Engineer: The target is a hemerythrin domain-containing protein from Bacillota: MGNLDMLKKQHEEVLALIKTIRGMVAEHPEEKSKEIAFHINALSGKLKMHLMSEDQFLYPSLMQSRSQTIRNTAQTFNREMGNLAQLFHSFAQQYNTPSKIIQNKHQFIAESQKIFRLIEERTKNEDTKLYPLITAK

The starting nanobody, numbered sequentially along its chain, is: QVQLQESGGGLVQPGGSLRLSCAASGDTSNLIDMGWYRQSPGKQRELVATIDVLGLADHVYSVKGRFTISRENAKNAWYLQMNSLKPEDTGVYYCHAYALLNRQSWGQGTQVTVSS

The predicted pose of the binder on its target:
């Protein structure tokens, strides 16, 4: 599947954006709130397209695979991780402007760490457990 | 609003095992992680273990290797398997849920007593 290389590259881009946001949050979240909001919005756009591509096209295709191992893995991943797009959307709506970040600084710091960990966990699970099954044919 | 109910506490000998259960009801749509805390007599409530909605668990050092948190998505439940129990593990155990917008819920607590 030629698109799998693109999906892996998108994982790297998503993780790089997360690393950038974490750095700003760790240093000066109030002073950097404009830059943080800008990068949250950039992450939102990239993650939305990536997760929609996986959830609406990749996973349904894998759940029709002739391989039982691929079907079962995709079904498990879709059931366990399929709500991440909606959860991130809720997070981004709450913290996508400088004023929302400043007014809710401690909540933003805590929740951004939790949401970023979920994104990292999904990308790691896909890169190490799902994608190798597809390419190992 | 998430409502939490613990069960499974009791009296056990050192080296024994207990399994705590937490059942969640109400609006669970924005849950991010769940966990167990404990409060020993005369001490503050402390974290024991967490598990997120994708199943990634984390345990504090003092219980690592002895306690295992797990979850069952279909039942909106999570569990704490406690093995090799020590008298230091005695306390009230509370289940906890965190949802977006700092919405936290606590159970009423279940007593665990480890004594010879």
């Amino acid at each position: 599947m030629g698109n799998l290389d693109m999906l892996k590259k998108q994982h790297e881009e998503v993780l790089a954006l997360i690393k950038t946001i974490r750095g700003m949050v760790a240093e000066h979240p109030e002073e950097k709130s404009k830059e943080i909001a800008f990068h949250i919005n950039a992450l939102s756009g990239k993650l939305k397209m990536h997760l929609m591509s996986e959830d609406q096209f990749l996973y349904p295709s894998l759940m029709q695979s002739r391989s039982q191992t691929i079907r079962n893995t995709a079904q498990t991943f879709n059931r366990e991780m399929g709500n991440l797009a909606q959860l991130f959307h809720s997070f981004a709506q709450q913290y996508n402007t400088p004023s929302k970040i400043i007014q809710n600084k401690h909540q933003f710091i805590a929740e951004s760490q939790k949401i970023f960990r979920l994104i990292e966990e999904r990308t790691k699970n896909e890169d190490t457990k799902l994608y190798p099954l597809i390419t190992a044919k | 609003q998430v409502q939490l109910q613990e069960s499974g506490g009791g009296l056990v000998q050192p080296g024994g095992s207990l399994r705590l259960s937490c059942a969640a009801s109400g609006d669970t749509s924005n849950l991010i992680d769940m966990g167990w805390y404990r409060q020993s007599p005369g001490k503050q409530r402390e974290l024991v273990a967490t598990i997120d909605v994708l199943g990634l668990a984390d345990h504090v050092y003092s219980v690592k290797g002895r306690f295992t948190i797990s979850r069952e998505n279909a039942k909106n439940a999570w569990y704490l398997q406690m093995n090799s129990l020590k008298p230091e593990d005695t306390g009230v155990y509370y289940c906890h849920a965190y949802a977006l917008l700092n919405r936290q819920s606590w159970g009423q607590g279940t007593q665990v007593t480890v004594s010879s």

Analyst: All structures and binding outcomes here are predictions, with no measured affinities behind them.

Engineer: What do the binder mutations L56P in CDR2 and L101G in CDR3 do?

Analyst: Predicted binding is improved. L56 lay against target R117 and E121, with a backbone hydrogen bond to E121; proline meets N125 instead. Glycine gives up target Q94 but keeps the backbone bond to E111, which needs no side chain. Binder D52 also gains a salt bridge to target R117, and binder L54 reaches N83 and L84. Neither mutation can be credited alone, and both enter the parent sequence.

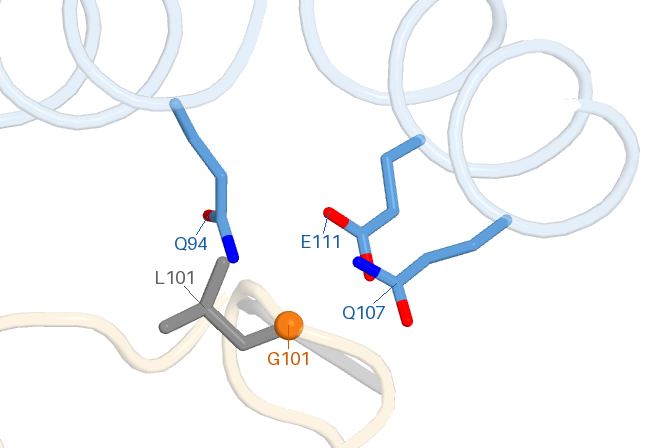
L101G beside target Q94, Q107 and E111, with the old side chain gray, the new one orange and target residues blue. In every panel, a dashed line is a polar contact in that particular model; the discussion ignores those that don't recur across predictions.

Engineer: From that parent, what about D58S in CDR2 with Y98V in CDR3?

Analyst: That gives a predicted loss. Serine drops the salt bridge to target K129. Valine loses tyrosine's hydrogen bond to target E111 and its packing against E111 and K114. Neither replacement finds a steady partner, and the binder shifts.

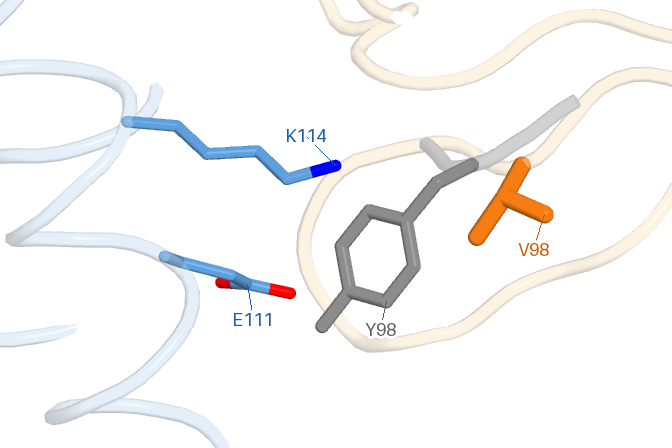
Y98V with target E111 and K114.

Engineer: And D52T in CDR2 with G101Y?

Analyst: Predicted binding is much weaker. Threonine still touches target L118 but loses the R117 salt bridge, which binder D58 picks up. Tyrosine adds contact with target Q94 and a hydrogen bond to the S90 backbone. These contacts don't explain so large a loss.

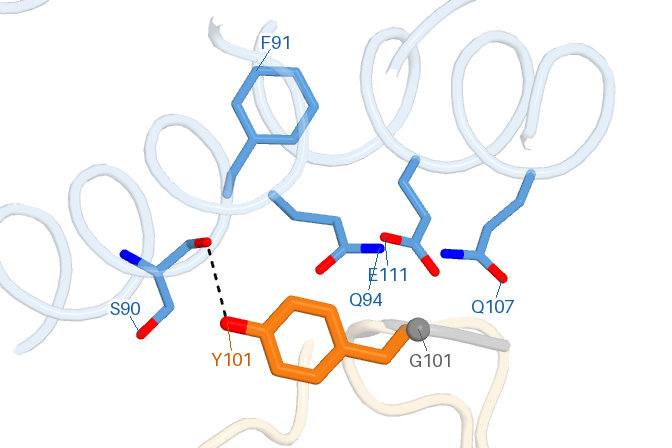
G101Y among target S90, F91, Q94, Q107 and E111.

Engineer: How does the step with L54I and H59K in CDR2, plus L100H in CDR3, fare?

Analyst: Predicted binding is reduced. Isoleucine adds target M81 and L87, while lysine pairs with E121 but sits near the like-charged K124. Histidine trades hydrophobic contacts with target L87, F91 and I115 for hydrogen bonds to S90, Q94 and E111. That may be a poor exchange, though binder N30, R71 and Y98 also lose polar links.

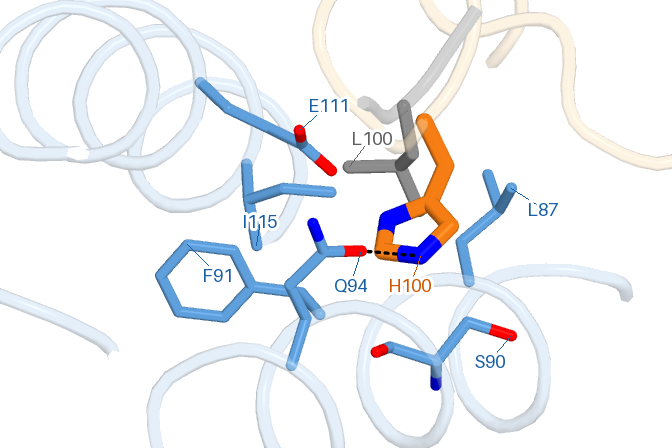
L100H with target L87, S90, F91, Q94, E111 and I115.

Engineer: What about asparagines throughout: D52N, L54N and Y98N?

Analyst: A large predicted loss, with no reliable placement of the binder. In the parent, D52 pairs with target R117, L54 rests against L84 and L118, and Y98 bonds to E111. Small neutral amides plausibly supply too little hydrophobic surface at 54 and 98.

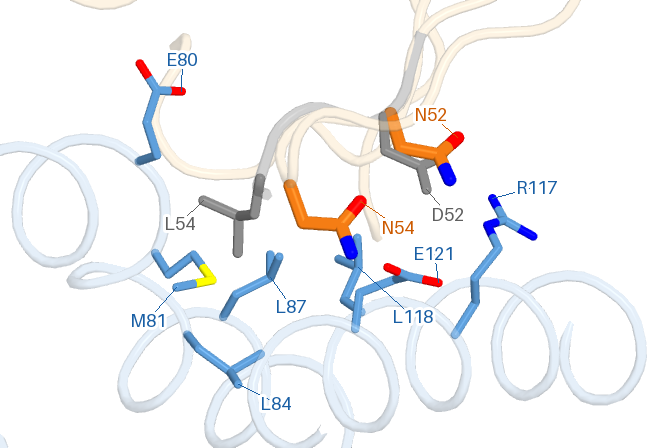
L54N and D52N, overlaid on the parent pose, near target L84, R117 and L118.

Engineer: Suppose N30Y in CDR1 comes with D52K and Y98H.

Analyst: Predicted binding falls sharply, and the new contacts are uncertain. The mutations alter the side chains that hydrogen-bond to target S90 and E111. Lysine would also put a positive charge near target R117, so repulsion may contribute.

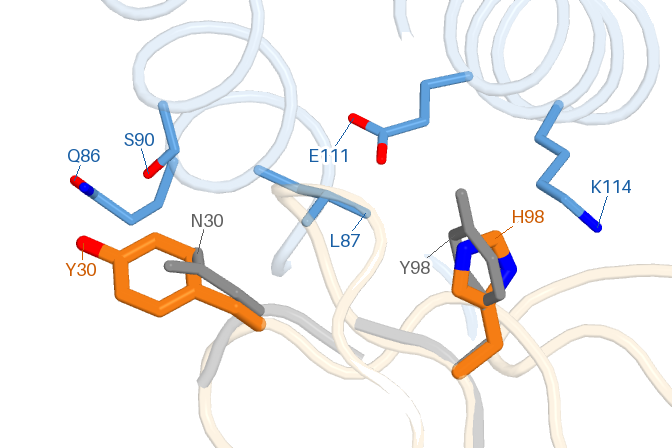
N30Y and Y98H, overlaid on the parent pose, near target S90, E111 and K114.

Engineer: What happens with two prolines, L54P and G101P?

Analyst: Predicted binding is greatly reduced, and no dependable pose emerges. Proline has less reach than leucine toward target L84 and L118. It also restricts the backbone and lacks an amide hydrogen, which could disturb the bond from binder 101 to target E111.

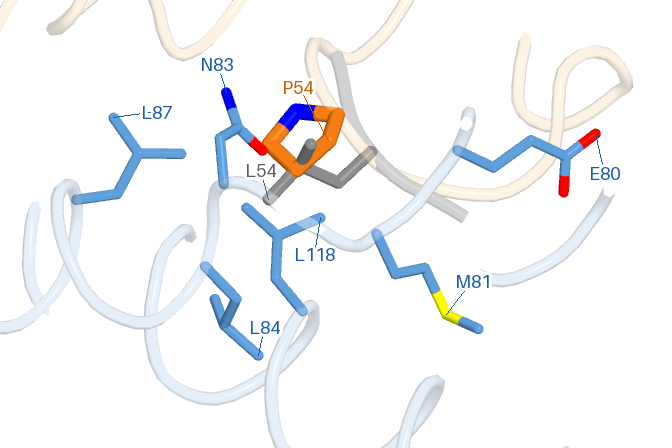
L54P with target M81, N83, L84 and L118.

Engineer: How about D52S, L54M and Y98F?

Analyst: This step brings a large predicted loss. Serine gives up the salt bridge to target R117, while methionine stays on the hydrophobic patch. Phenylalanine keeps the ring contacts with target E111 and K114 but lacks the hydroxyl that bonds to E111. That bond may matter, though its effect isn't isolated.

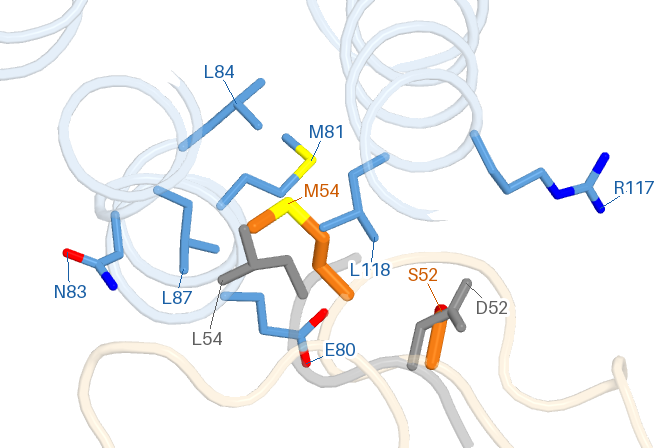
L54M and D52S with target M81, L84, R117 and L118.

Engineer: And D52W with H59N?

Analyst: Predicted binding is far weaker, without a trustworthy pose. Binder H59 has no steady contact in the parent, so suspicion falls on tryptophan, which may be too bulky beside target R117 and L118.

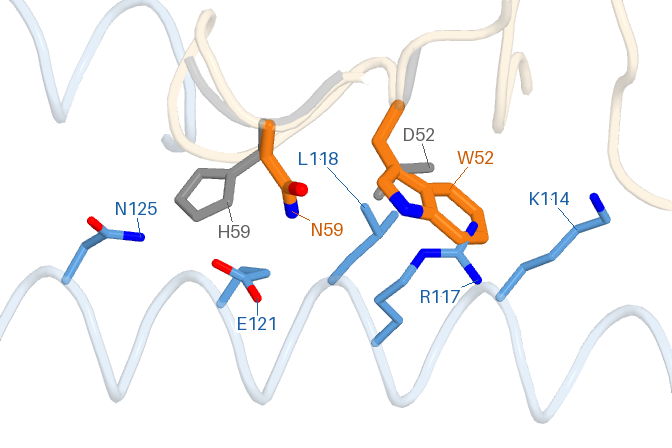
D52W and H59N, overlaid on the parent pose, near target R117, L118, E121 and N125.

Engineer: What follows from D33S in CDR1, Y98R and G101L?

Analyst: A steep predicted loss, with the binder's position unresolved. Serine removes the charge that pairs with target K114, and arginine replaces the ring beside that lysine with a positive group. Both plausibly clash with its preference for an acidic partner; leucine's share is unclear.

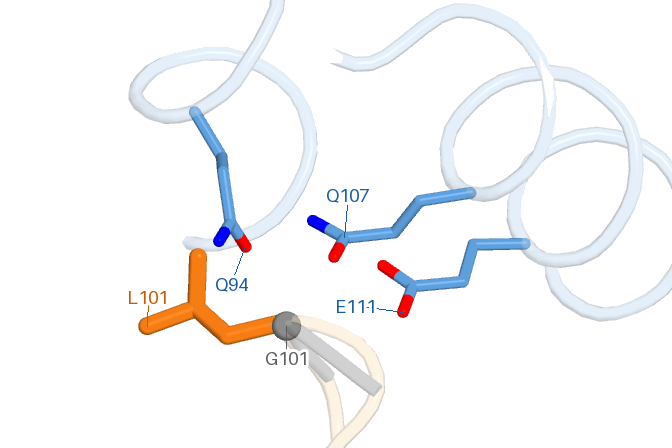
G101L, overlaid on the parent pose, near target Q94, Q107 and E111.

Engineer: What about D52Y, H59N and L100K?

Analyst: Predicted binding drops a long way, and no convincing complex forms in the model. Tyrosine may crowd target R117 and L118. Lysine would bring a charge where binder L100 nestles against target L87, F91 and I115, and burying charge is usually costly.

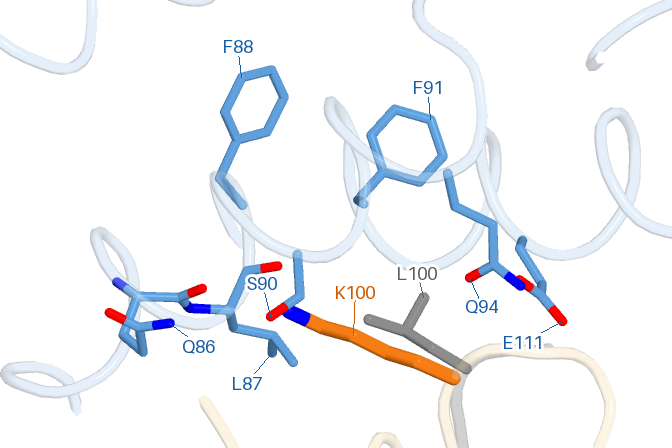
L100K, overlaid on the parent pose, near target L87, S90, F91 and E111.

Engineer: How do D33E, Y98F and G101L fare together?

Analyst: Predicted binding is much reduced. Glutamate keeps the target K114 salt bridge and adds R117, and leucine gains target Q94. Against that, phenylalanine loses the E111 hydrogen bond, and binder L100 leaves target I115. The missing hydroxyl is again a suspect, but the contacts don't account well for the size of the loss.

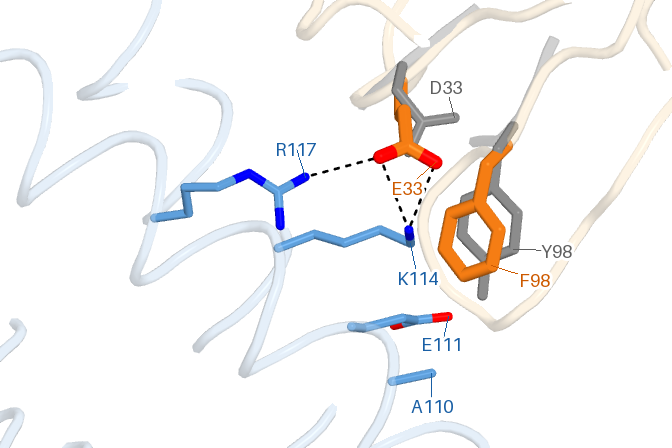
Y98F and D33E with target A110, E111, K114 and R117.

Engineer: And N30F and I32E in CDR1, with L54Y?

Analyst: The predicted loss is large, leaving no reliable pose. Phenylalanine cannot make asparagine's hydrogen bond to target S90. Glutamate replaces a hydrophobic contact with target K114, and tyrosine may fit poorly against L84 and L118. Any of these could contribute.

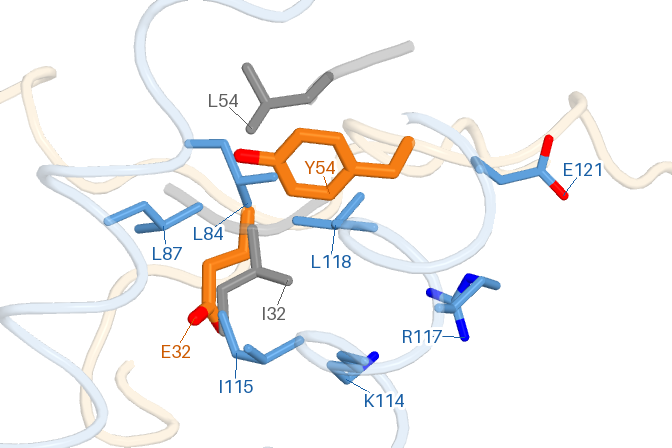
L54Y and I32E, overlaid on the parent pose, near target L84, K114, I115 and L118.

Engineer: What does the step with N30Y, H59Q and the CDR3 mutation N102T give?

Analyst: Much weaker predicted binding, with uncertain geometry. In the parent, N30 bonds to target S90, while N102 touches Q107 and makes a backbone bond to E111. Branched threonine might disturb that backbone, or tyrosine might not fit at 30.

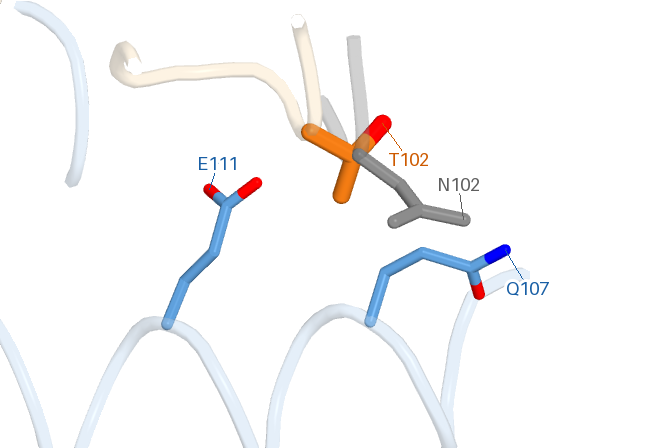
N102T with target Q107 and E111.

Engineer: What about I32M, D33E and D52G?

Analyst: Predicted binding is far stronger, and all three join the parent sequence. I32 touched only target K114, whereas the longer, flexible methionine also reaches L87, E111 and I115. Glutamate keeps the K114 salt bridge. Glycine gives up the bridge to target R117 and only grazes L118, but binder V53 now meets L118, and P56 meets both. Meanwhile binder L100 releases target L87 and I115.

Methionine may fill that hydrophobic patch better while glycine lets CDR2 settle closer, though no mutation is isolated. Evidently the salt bridge from 52 is dispensable in this combination.

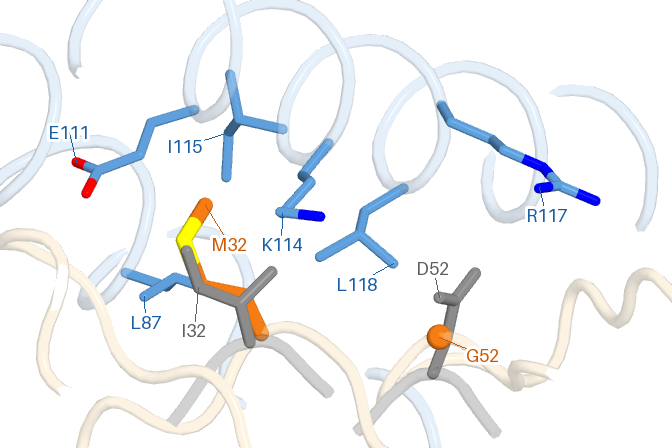
I32M and D52G with target L87, E111, K114, I115, R117 and L118.

Engineer: From that parent, what do L31S and E33R in CDR1 do?

Analyst: They cause a large predicted loss, with no dependable pose. Binder L31 only brushes target L87, whereas E33 pairs with K114. Reversing that charge is the likelier cause, although serine could also affect the loop.

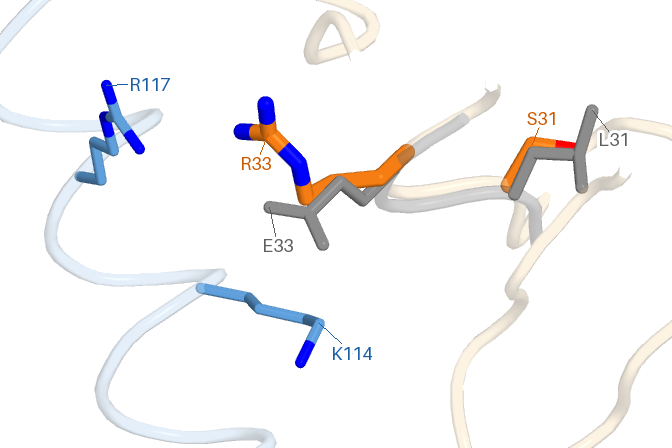
E33R and L31S with target K114 and R117.

Engineer: Which design is best overall?

Analyst: The one carrying I32M, D33E, D52G, L56P and L101G, with a confidently modelled interface and a large predicted gain over the start: QVQLQESGGGLVQPGGSLRLSCAASGDTSNLMEMGWYRQSPGKQRELVATIGVLGPADHVYSVKGRFTISRENAKNAWYLQMNSLKPEDTGVYYCHAYALGNRQSWGQGTQVTVSS

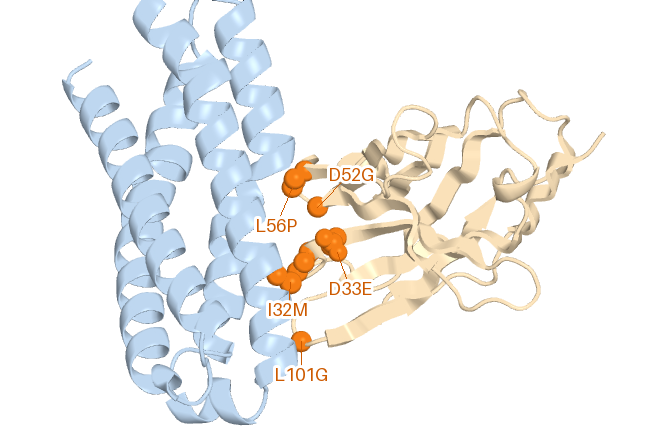
The whole final complex, with the target pale blue, the binder pale orange and side chains that differ from the start as orange spheres.

Engineer: So what does this target want from a binder?

Analyst: The predictions favor hydrophobic side chains along its helices. Binder M32 lies against target L87 and I115, L54 against M81, L84 and L118, and L100 against F91, with binder V53 and P56 also covering L118. Glycine at 52 may make room for this packing.

Around that patch they favor complementary charges: binder E33 with target K114, D58 with R117, and framework R71 with E80. Target E111 takes hydrogen bonds from binder Y98 and the backbone at G101 and N102, which argues for keeping the tyrosine and that loop's shape.

They disfavor combinations with positive charge near target K114, bulk at binder 52 or 101, polar replacements at 54 or 100, or loss of the Y98 hydroxyl. Because every step changes several residues, these preferences for individual positions remain inferences.